The target is LolA from Acetobacteraceae, a carrier protein that ferries lipoproteins to the bacterial outer membrane. Its binding site spans strands, helices and loops, mixing hydrophobic side chains with charged and polar ones.

Target sequence: MRRRAGSGIFLLILAAWPALAGSGEALTIGALMAQLGTVTESHARFEETKTLRALSAPVETSGTLFYRRPDHLEKITFPPHSEQLVVEGGKLRLSLPGAAPQEFDLARTPPIAALVEAIRATLAGDLAALQRNYSVGLDGNAADWHLTLVPSDPEVARFLRAARLSGTGRELREVSFTQANGDTSVMRITPLP

The starting design is a 63-residue minibinder: MKRLSDEKLKEYFESAKKQLESQGIKFDNYTFEEFKAEVRFYSEIFLMDEEDVAKNFKLLFFI

In silico complex, binder last:
């Protein structure tokens, strides 16, 4: 193998090198958060299913997500369930057609802040911020990772049983919330270029 | 955290039903007493006046 033999040997060395360096180690929470923290901005499409006791059938919605490090989040839901949610500068603004916008100071609303921080701190790779609100568990590997967040504050736990986030590499692919009353939301996320 | 009268809560309950039904969401199996209990619960948990919870009832369930 004249010209290909050199390339094949080089590729094998590269493949063996990463595998050997990481072969004895599982993905850690710290390593995952460090990788997530390298993302400065992301844009995605979502599809969300909410299963609520108050409603006779699940609610299906879709829209777009935008994140800019460290604290800018947008969730824009398409008609017929139009809404706009914006997080920035310690505030959450929520807008519905035909209603006055609502604004929340996250420092004054700890349960709302905890919900925001489940997503924001994960996207920012900020483990310390996650651990201020949650007990953090990790399962899976770099290609298919799963974070489980259990509220540390008993007052938050009266509302939220758990948040779960999953993804691949640096890409968040799913977020779910399970409320203490059994209500659930599952948001599936598809990255946009 | 300010509480609302039953009369005002009923106004918000009917408004929430109209809003959700206009978006194609069925709200048929949810009673006023359940709505009232949840407004009070979320008011306590989120440290919000009952009026703010009741006005935005849909939003608190859809976050």
């Amino acid at each position: 193998m004249r010209r290909r033999a050199g390339s094949g040997i080089f590729l094998l060395i590269l493949a063996a090198w990463p595998a050997l360096a990481g072969s004895g180690e599982a993905l850690t929470i710290g390593a995952l958060m460090a990788q997530l923290g390298t993302v400065t901005e992301s844009h995605a499409r979502f599809e969300e299913t909410k299963t609520l006791r108050a409603l006779s059938a699940p609610v299906e919605t879709s829209g777009t997500l935008f994140y800019r490090r460290p604290d800018h989040l947008e969730k824009i839901t398409f008609p017929p369930h139009s809404e706009q949610l914006v997080v920035e500068g310690g505030k959450l603004r929520l807008s519905l057609p035909g209603a006055a916008p609502q604004e929340f100071d996250l420092a004054r609303t700890p349960p709302i802040a905890a919900l925001v921080e489940a997503i924001r701190a994960t996207l920012a790779g900020d483990l310390a911020a996650l651990q201020r609100n949650y007990s953090v568990g990790l399962d899976g590997n770099a290609a298919d990772w799963h974070l489980t967040l259990v509220p540390s504050d008993p007052e938050v736990a009266r509302f939220l049983r758990a948040a779960r986030l999953s993804g691949t590499g640096r890409e968040l692919r799913e977020v779910s919330f399970t409320q203490a009353n059994g209500d659930t939301s599952v948001m599936r996320i598809t990255p946009l270029p | 955290m300010k509480r609302l009268s039953d009369e005002k809560l009923k106004e918000y309950f009917e408004s929430a039903k109209k809003q959700l039904e206009s978006q194609g969401i069925k709200f048929d199996n949810y009673t006023f007493e359940e709505f009232k209990a949840e407004v009070r619960f979320y008011s306590e948990i989120f440290l919000m006046d009952e009026e703010d919870v009741a006005k935005n009832f849909k939003l608190l369930f859809f976050i």

Every structure and binding effect described here is computed rather than measured. Each variant mutates the binder and is compared with the baseline, the best design so far.

## E38→K + F46→I

In binder helix 2, E38 grazes target R53 and N181, while F46 rests against target P111, I112 and F159. Is E38→K + F46→I predicted to be the better binder?

No, it is predicted to be far worse, and cannot be placed reliably on the target. Isoleucine may fill the hydrophobic patch less well than phenylalanine, although the charge reversal could also be responsible.

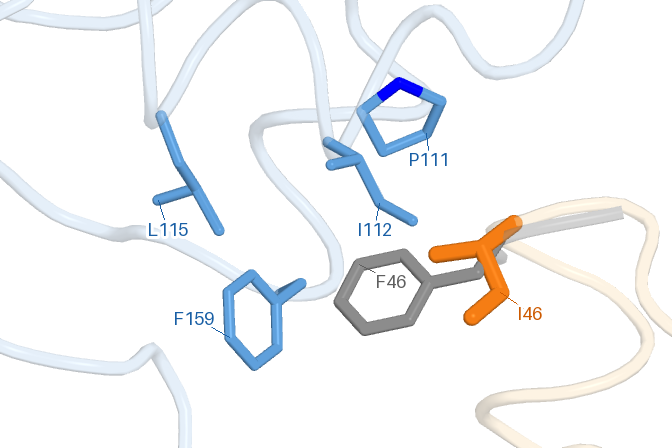
F46→I near target P111, I112, L115 and F159, with the variant laid onto the baseline's pose (old side chain gray, new orange, target residues blue). Each close-up shows one of several predicted models, with close polar atoms joined by dashes; the discussion ignores those that don't recur across predictions.

## E44→Y + I45→V

In the same helix, E44 forms a salt bridge with target R158, and I45 contacts target P111, R158 and F159. Does E44→Y + I45→V improve predicted binding?

No, it makes it worse, and the binding mode becomes uncertain. Losing the charge pair, shortening a hydrophobic side chain, or both could explain this.

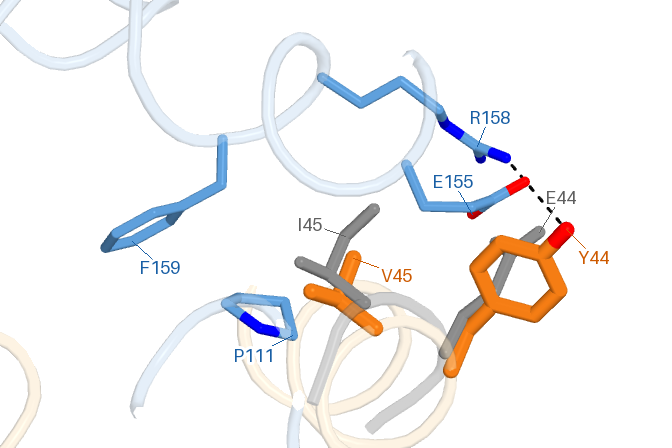
E44→Y + I45→V beside target P111, E155, R158 and F159.

## F62→Y

Binder F62, in helix 4, lies against target K50, L52 and V59 and makes a backbone hydrogen bond to that lysine. Might F62→Y be expected to bind more poorly?

No; binding should be similar, and the baseline stays. Y62 only brushes target K50, K75 and E83, suggesting that the original contacts are dispensable.

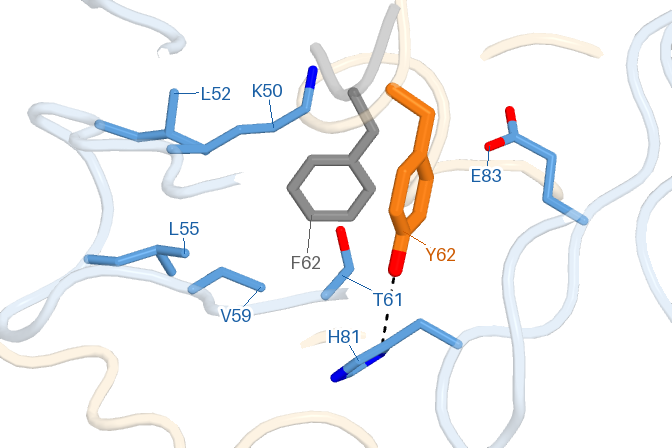
F62→Y among target K50, L52, V59 and E83.

## F61→Y

Neighboring binder F61 also makes a backbone hydrogen bond to target K50. Is F61→Y predicted to be the better binder?

No, it is predicted to be comparable and is not kept. Y61 retains the bond and contacts target L52, so there appears to be room for the added hydroxyl.

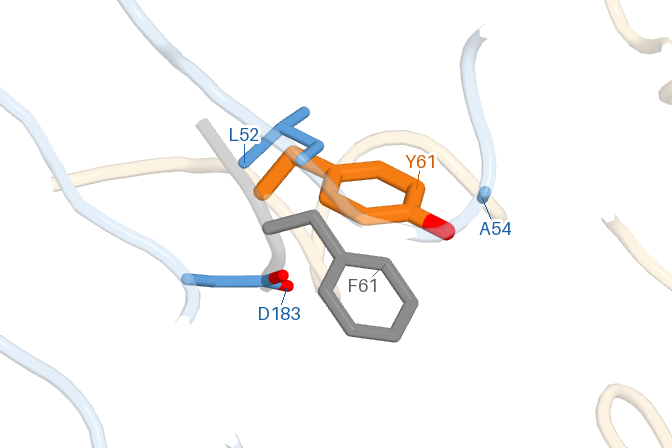
F61→Y near target L52, A54 and D183.

## L59→V

Binder L59, also in helix 4, touches target L94. Does L59→V improve modelled binding?

No, it is roughly neutral, so leucine stays. V59 touches target L94 and L96, while binder F61 loses its hydrogen bond to target K50. The gain and loss may offset each other.

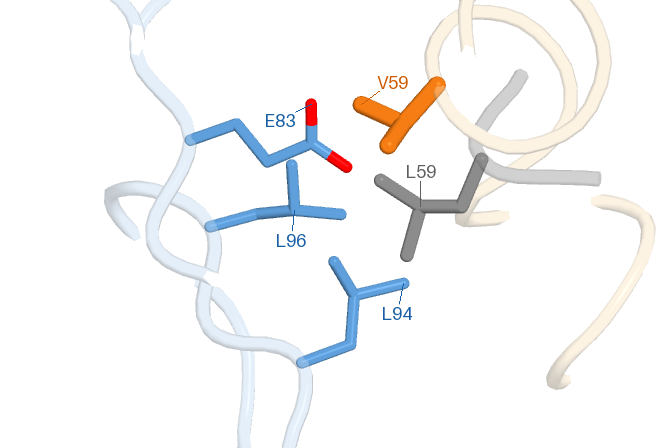
L59→V beside target E83, L94 and L96.

## E44→V

Binder E44 pairs its negative charge with target R158. Might E44→V be expected to bind more poorly?

Yes, poorer binding is expected, and no dependable bound arrangement emerges. Valine cannot form the salt bridge and is less suited to a helix, so either effect may contribute.

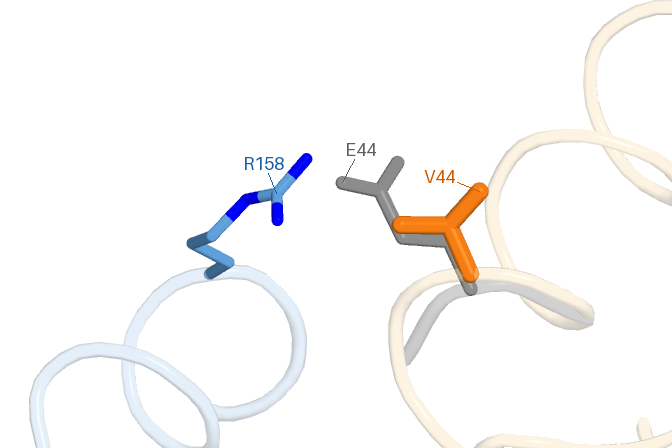
E44→V near target R158, with the variant laid onto the baseline's pose.

## Y30→E + L47→K

Both positions lie in binder loops: Y30 contacts target A54, and L47 skims target R108 and P110. Is Y30→E + L47→K predicted to be the better binder?

Yes, it is predicted to be better and becomes the baseline. E30 keeps the contact with target A54, while K47 touches target T109 and forms a salt bridge with target E155. Binder F27 now reaches target A54, and binder N29 gains hydrogen bonds to the target backbone at R53 and A54. A better-seated loop or the new charge pair may help, but neither mutation can be credited alone.

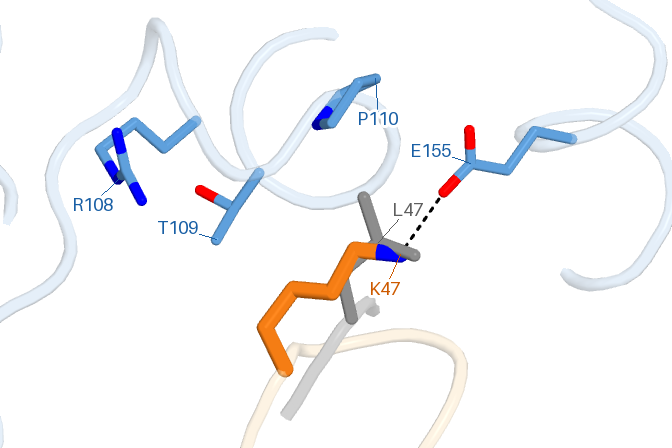
L47→K near target R108, T109, P110 and E155.

## K47→H

Binder K47 now meets target T109 and E155. Does K47→H improve predicted binding?

No, it is roughly neutral, and lysine is retained. H47 makes only glancing contact with target R108, P110 and E155, which suggests that the lysine's salt bridge contributes little.

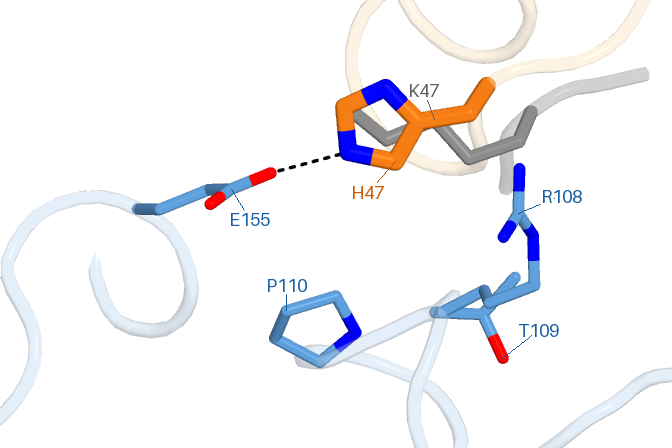
K47→H near target R108, T109, P110 and E155.

## F41→Y

Binder F41, in helix 2, leans on target R158 and F159. Might F41→Y be expected to bind more poorly?

Yes, poorer binding is expected. Y41 trades that packing for a hydrogen bond to the backbone of target R158, and binder N29 loses its bond to target R53. The polar contact probably fails to make up for the lost nonpolar fit.

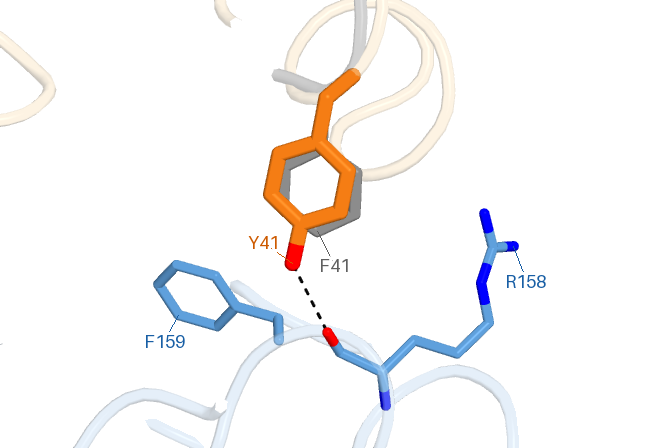
F41→Y beside target R158 and F159.

## F61→V

In this baseline, binder F61 contacts target L52 and L55 as well as bonding to target K50. Is F61→V predicted to be the better binder?

No, it is predicted to be worse. V61 keeps the backbone bond and touches target L52 and V59. Binder T31 and E34 reach target A54, but binder N29 loses its bonds to target R53 and A54, and binder E38 approaches the like-charged target D183. A large ring at position 61 may help seat the binder, consistent with tyrosine being tolerated.

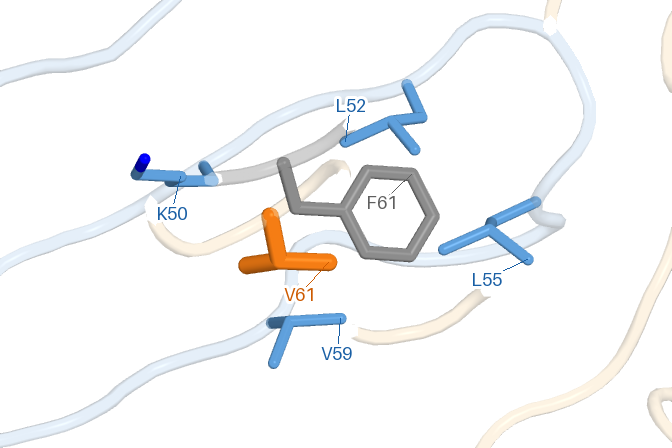
F61→V among target K50, L52, L55 and V59.

## F61→L + F62→E

Binder F61 meets target K50, L52 and L55, while binder F62 now rests on target E83. Does F61→L + F62→E improve computed binding?

No, it makes it worse. L61 holds target K50 and L52 but loses L55. E62 forms a salt bridge with target K75 and touches target L94, yet sits against the negative target E83. Binder N29 again loses its bonds to target R53 and A54, though nearby residues gain contacts. Charge repulsion and the missing rings are both plausible causes.

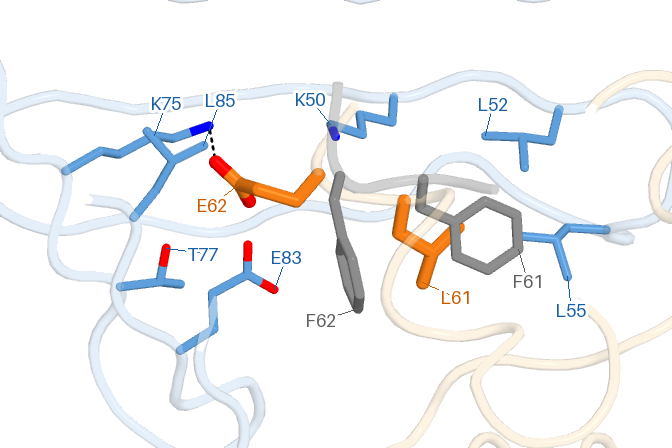
F61→L + F62→E near target K50, L52, L55, K75 and E83.

## E44→R + L59→N

Binder E44 pairs with target R158, and binder L59 touches target L94. Might E44→R + L59→N be expected to bind more poorly?

Yes, weaker binding is expected. R44 puts a positive charge beside target R158, and polar N59 lies against target L96. Binder I45 loses target R158, and binder F61 loses target K50 and L55. Both mutations look chemically mismatched, though their effects cannot be separated.

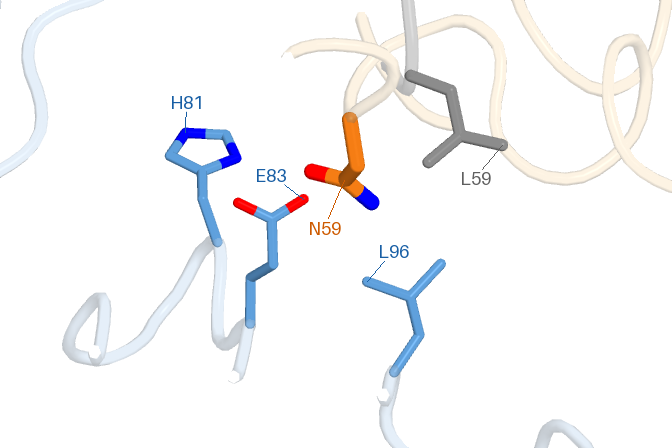
L59→N near target H81, E83 and L96, with the old binder laid onto the new pose.

## N29→W + F62→K

Binder loop residue N29 hydrogen-bonds to the target backbone at R53, A54 and L55, and binder F62 contacts target E83. Is N29→W + F62→K predicted to be the better binder?

No, it is predicted to be worse. W29 merely rests on target A54, and K62 lies against target K50. Binder K26 and D28 gain backbone bonds, but binder E30 and F61 each lose a contact. The cost may come from removing asparagine's hydrogen bonds or from bringing two lysines together.

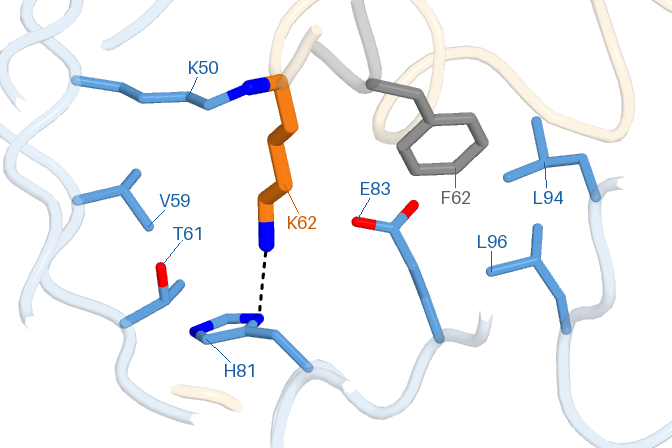
F62→K among target K50, V59, H81 and E83.

## K26→T + K47→E

Binder loop residue K26 shares a backbone-to-backbone hydrogen bond with target S56, and binder K47 meets target T109 and E155. Does K26→T + K47→E improve predicted binding?

No, it makes it worse. T26 still bonds to target S56, but E47 has no lasting target contact, and binder F61 loses target L55. Since histidine is tolerated at position 47, a negative charge near target E155 may matter more than the lost salt bridge. T26 could also contribute.

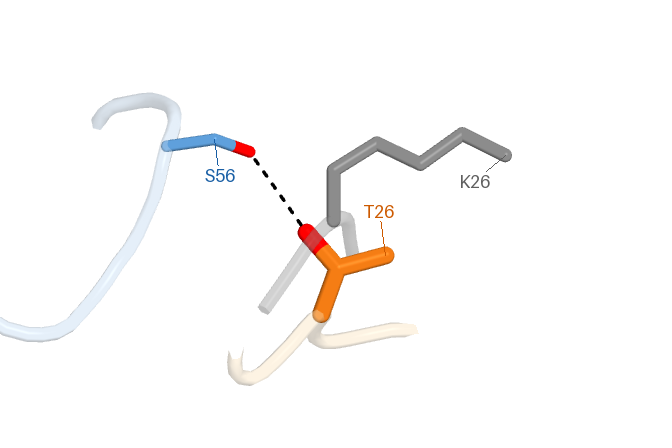
K26→T beside target S56.

## Q23→D

Binder Q23, in helix 1, lightly touches target H81. Might Q23→D be expected to bind more poorly?

No; it should bind better, and it becomes the baseline. D23 only grazes target P80 and H81, while binder D28 replaces K26 as a hydrogen-bond partner of target S56. These contacts do not clearly explain the gain.

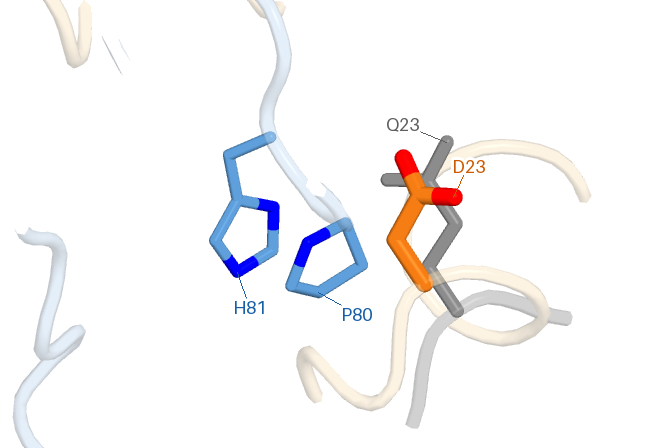
Q23→D near target P80 and H81.

## I25→L

Binder loop residue I25 nestles among target L55, V59 and H81. Is I25→L predicted to be the better binder?

Yes, it is predicted to be far better and is kept. L25 touches the same three residues. Binder K26 regains its backbone bond with target S56, binder E34 forms a salt bridge with target R53, and binder L59 reaches target Q102, although binder N29 loses its packing against target L55. Leucine branches farther from the backbone than isoleucine, which may let the loop settle more favorably.

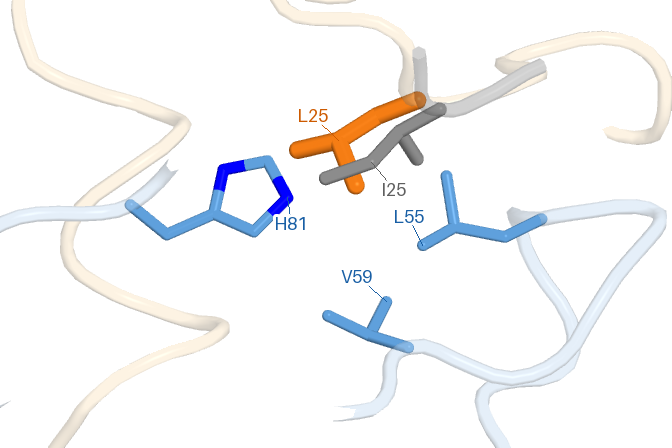
I25→L among target L55, V59 and H81.

## What this target favors

The best design carries Q23→D + I25→L + Y30→E + L47→K. It is predicted to bind far better than the start, with a confidently modelled interface.

Final sequence: MKRLSDEKLKEYFESAKKQLESDGLKFDNETFEEFKAEVRFYSEIFKMDEEDVAKNFKLLFFI

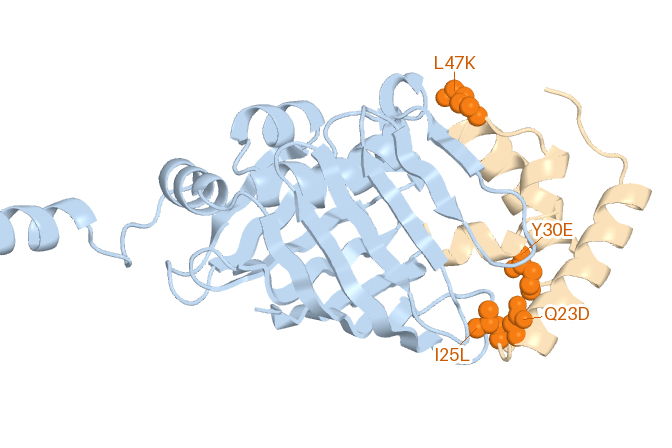
The final complex, with the target pale blue, the binder pale orange and side chains that differ from the start as orange spheres.

Along the target's R53–S56 loop, the predictions favor a close-fitting binder loop: leucine at 25, packing from F27, and hydrogen bonds from K26, D28 and N29. Acidic binder E30 and E34 complement target R53, and aspartate is preferred to glutamine at binder position 23.

Against target P111, I112 and F159, they favor keeping the binder's hydrophobic F41, I45 and F46, with glutamate at 44 facing target R158. Only positions 41 and 44 of this group are tested singly. Binder position 61 favors an aromatic ring, while 59 accepts leucine or valine, 62 phenylalanine or tyrosine, and 47 lysine or histidine.

The predictions argue against adding a hydroxyl at binder position 41, removing the acid at 44 or shrinking the side chain at 61. Paired mutations also suggest, less firmly, avoiding tryptophan at 29, smaller side chains at 45 and 46, an acid at 47, a polar residue at 59 and either charge at 62.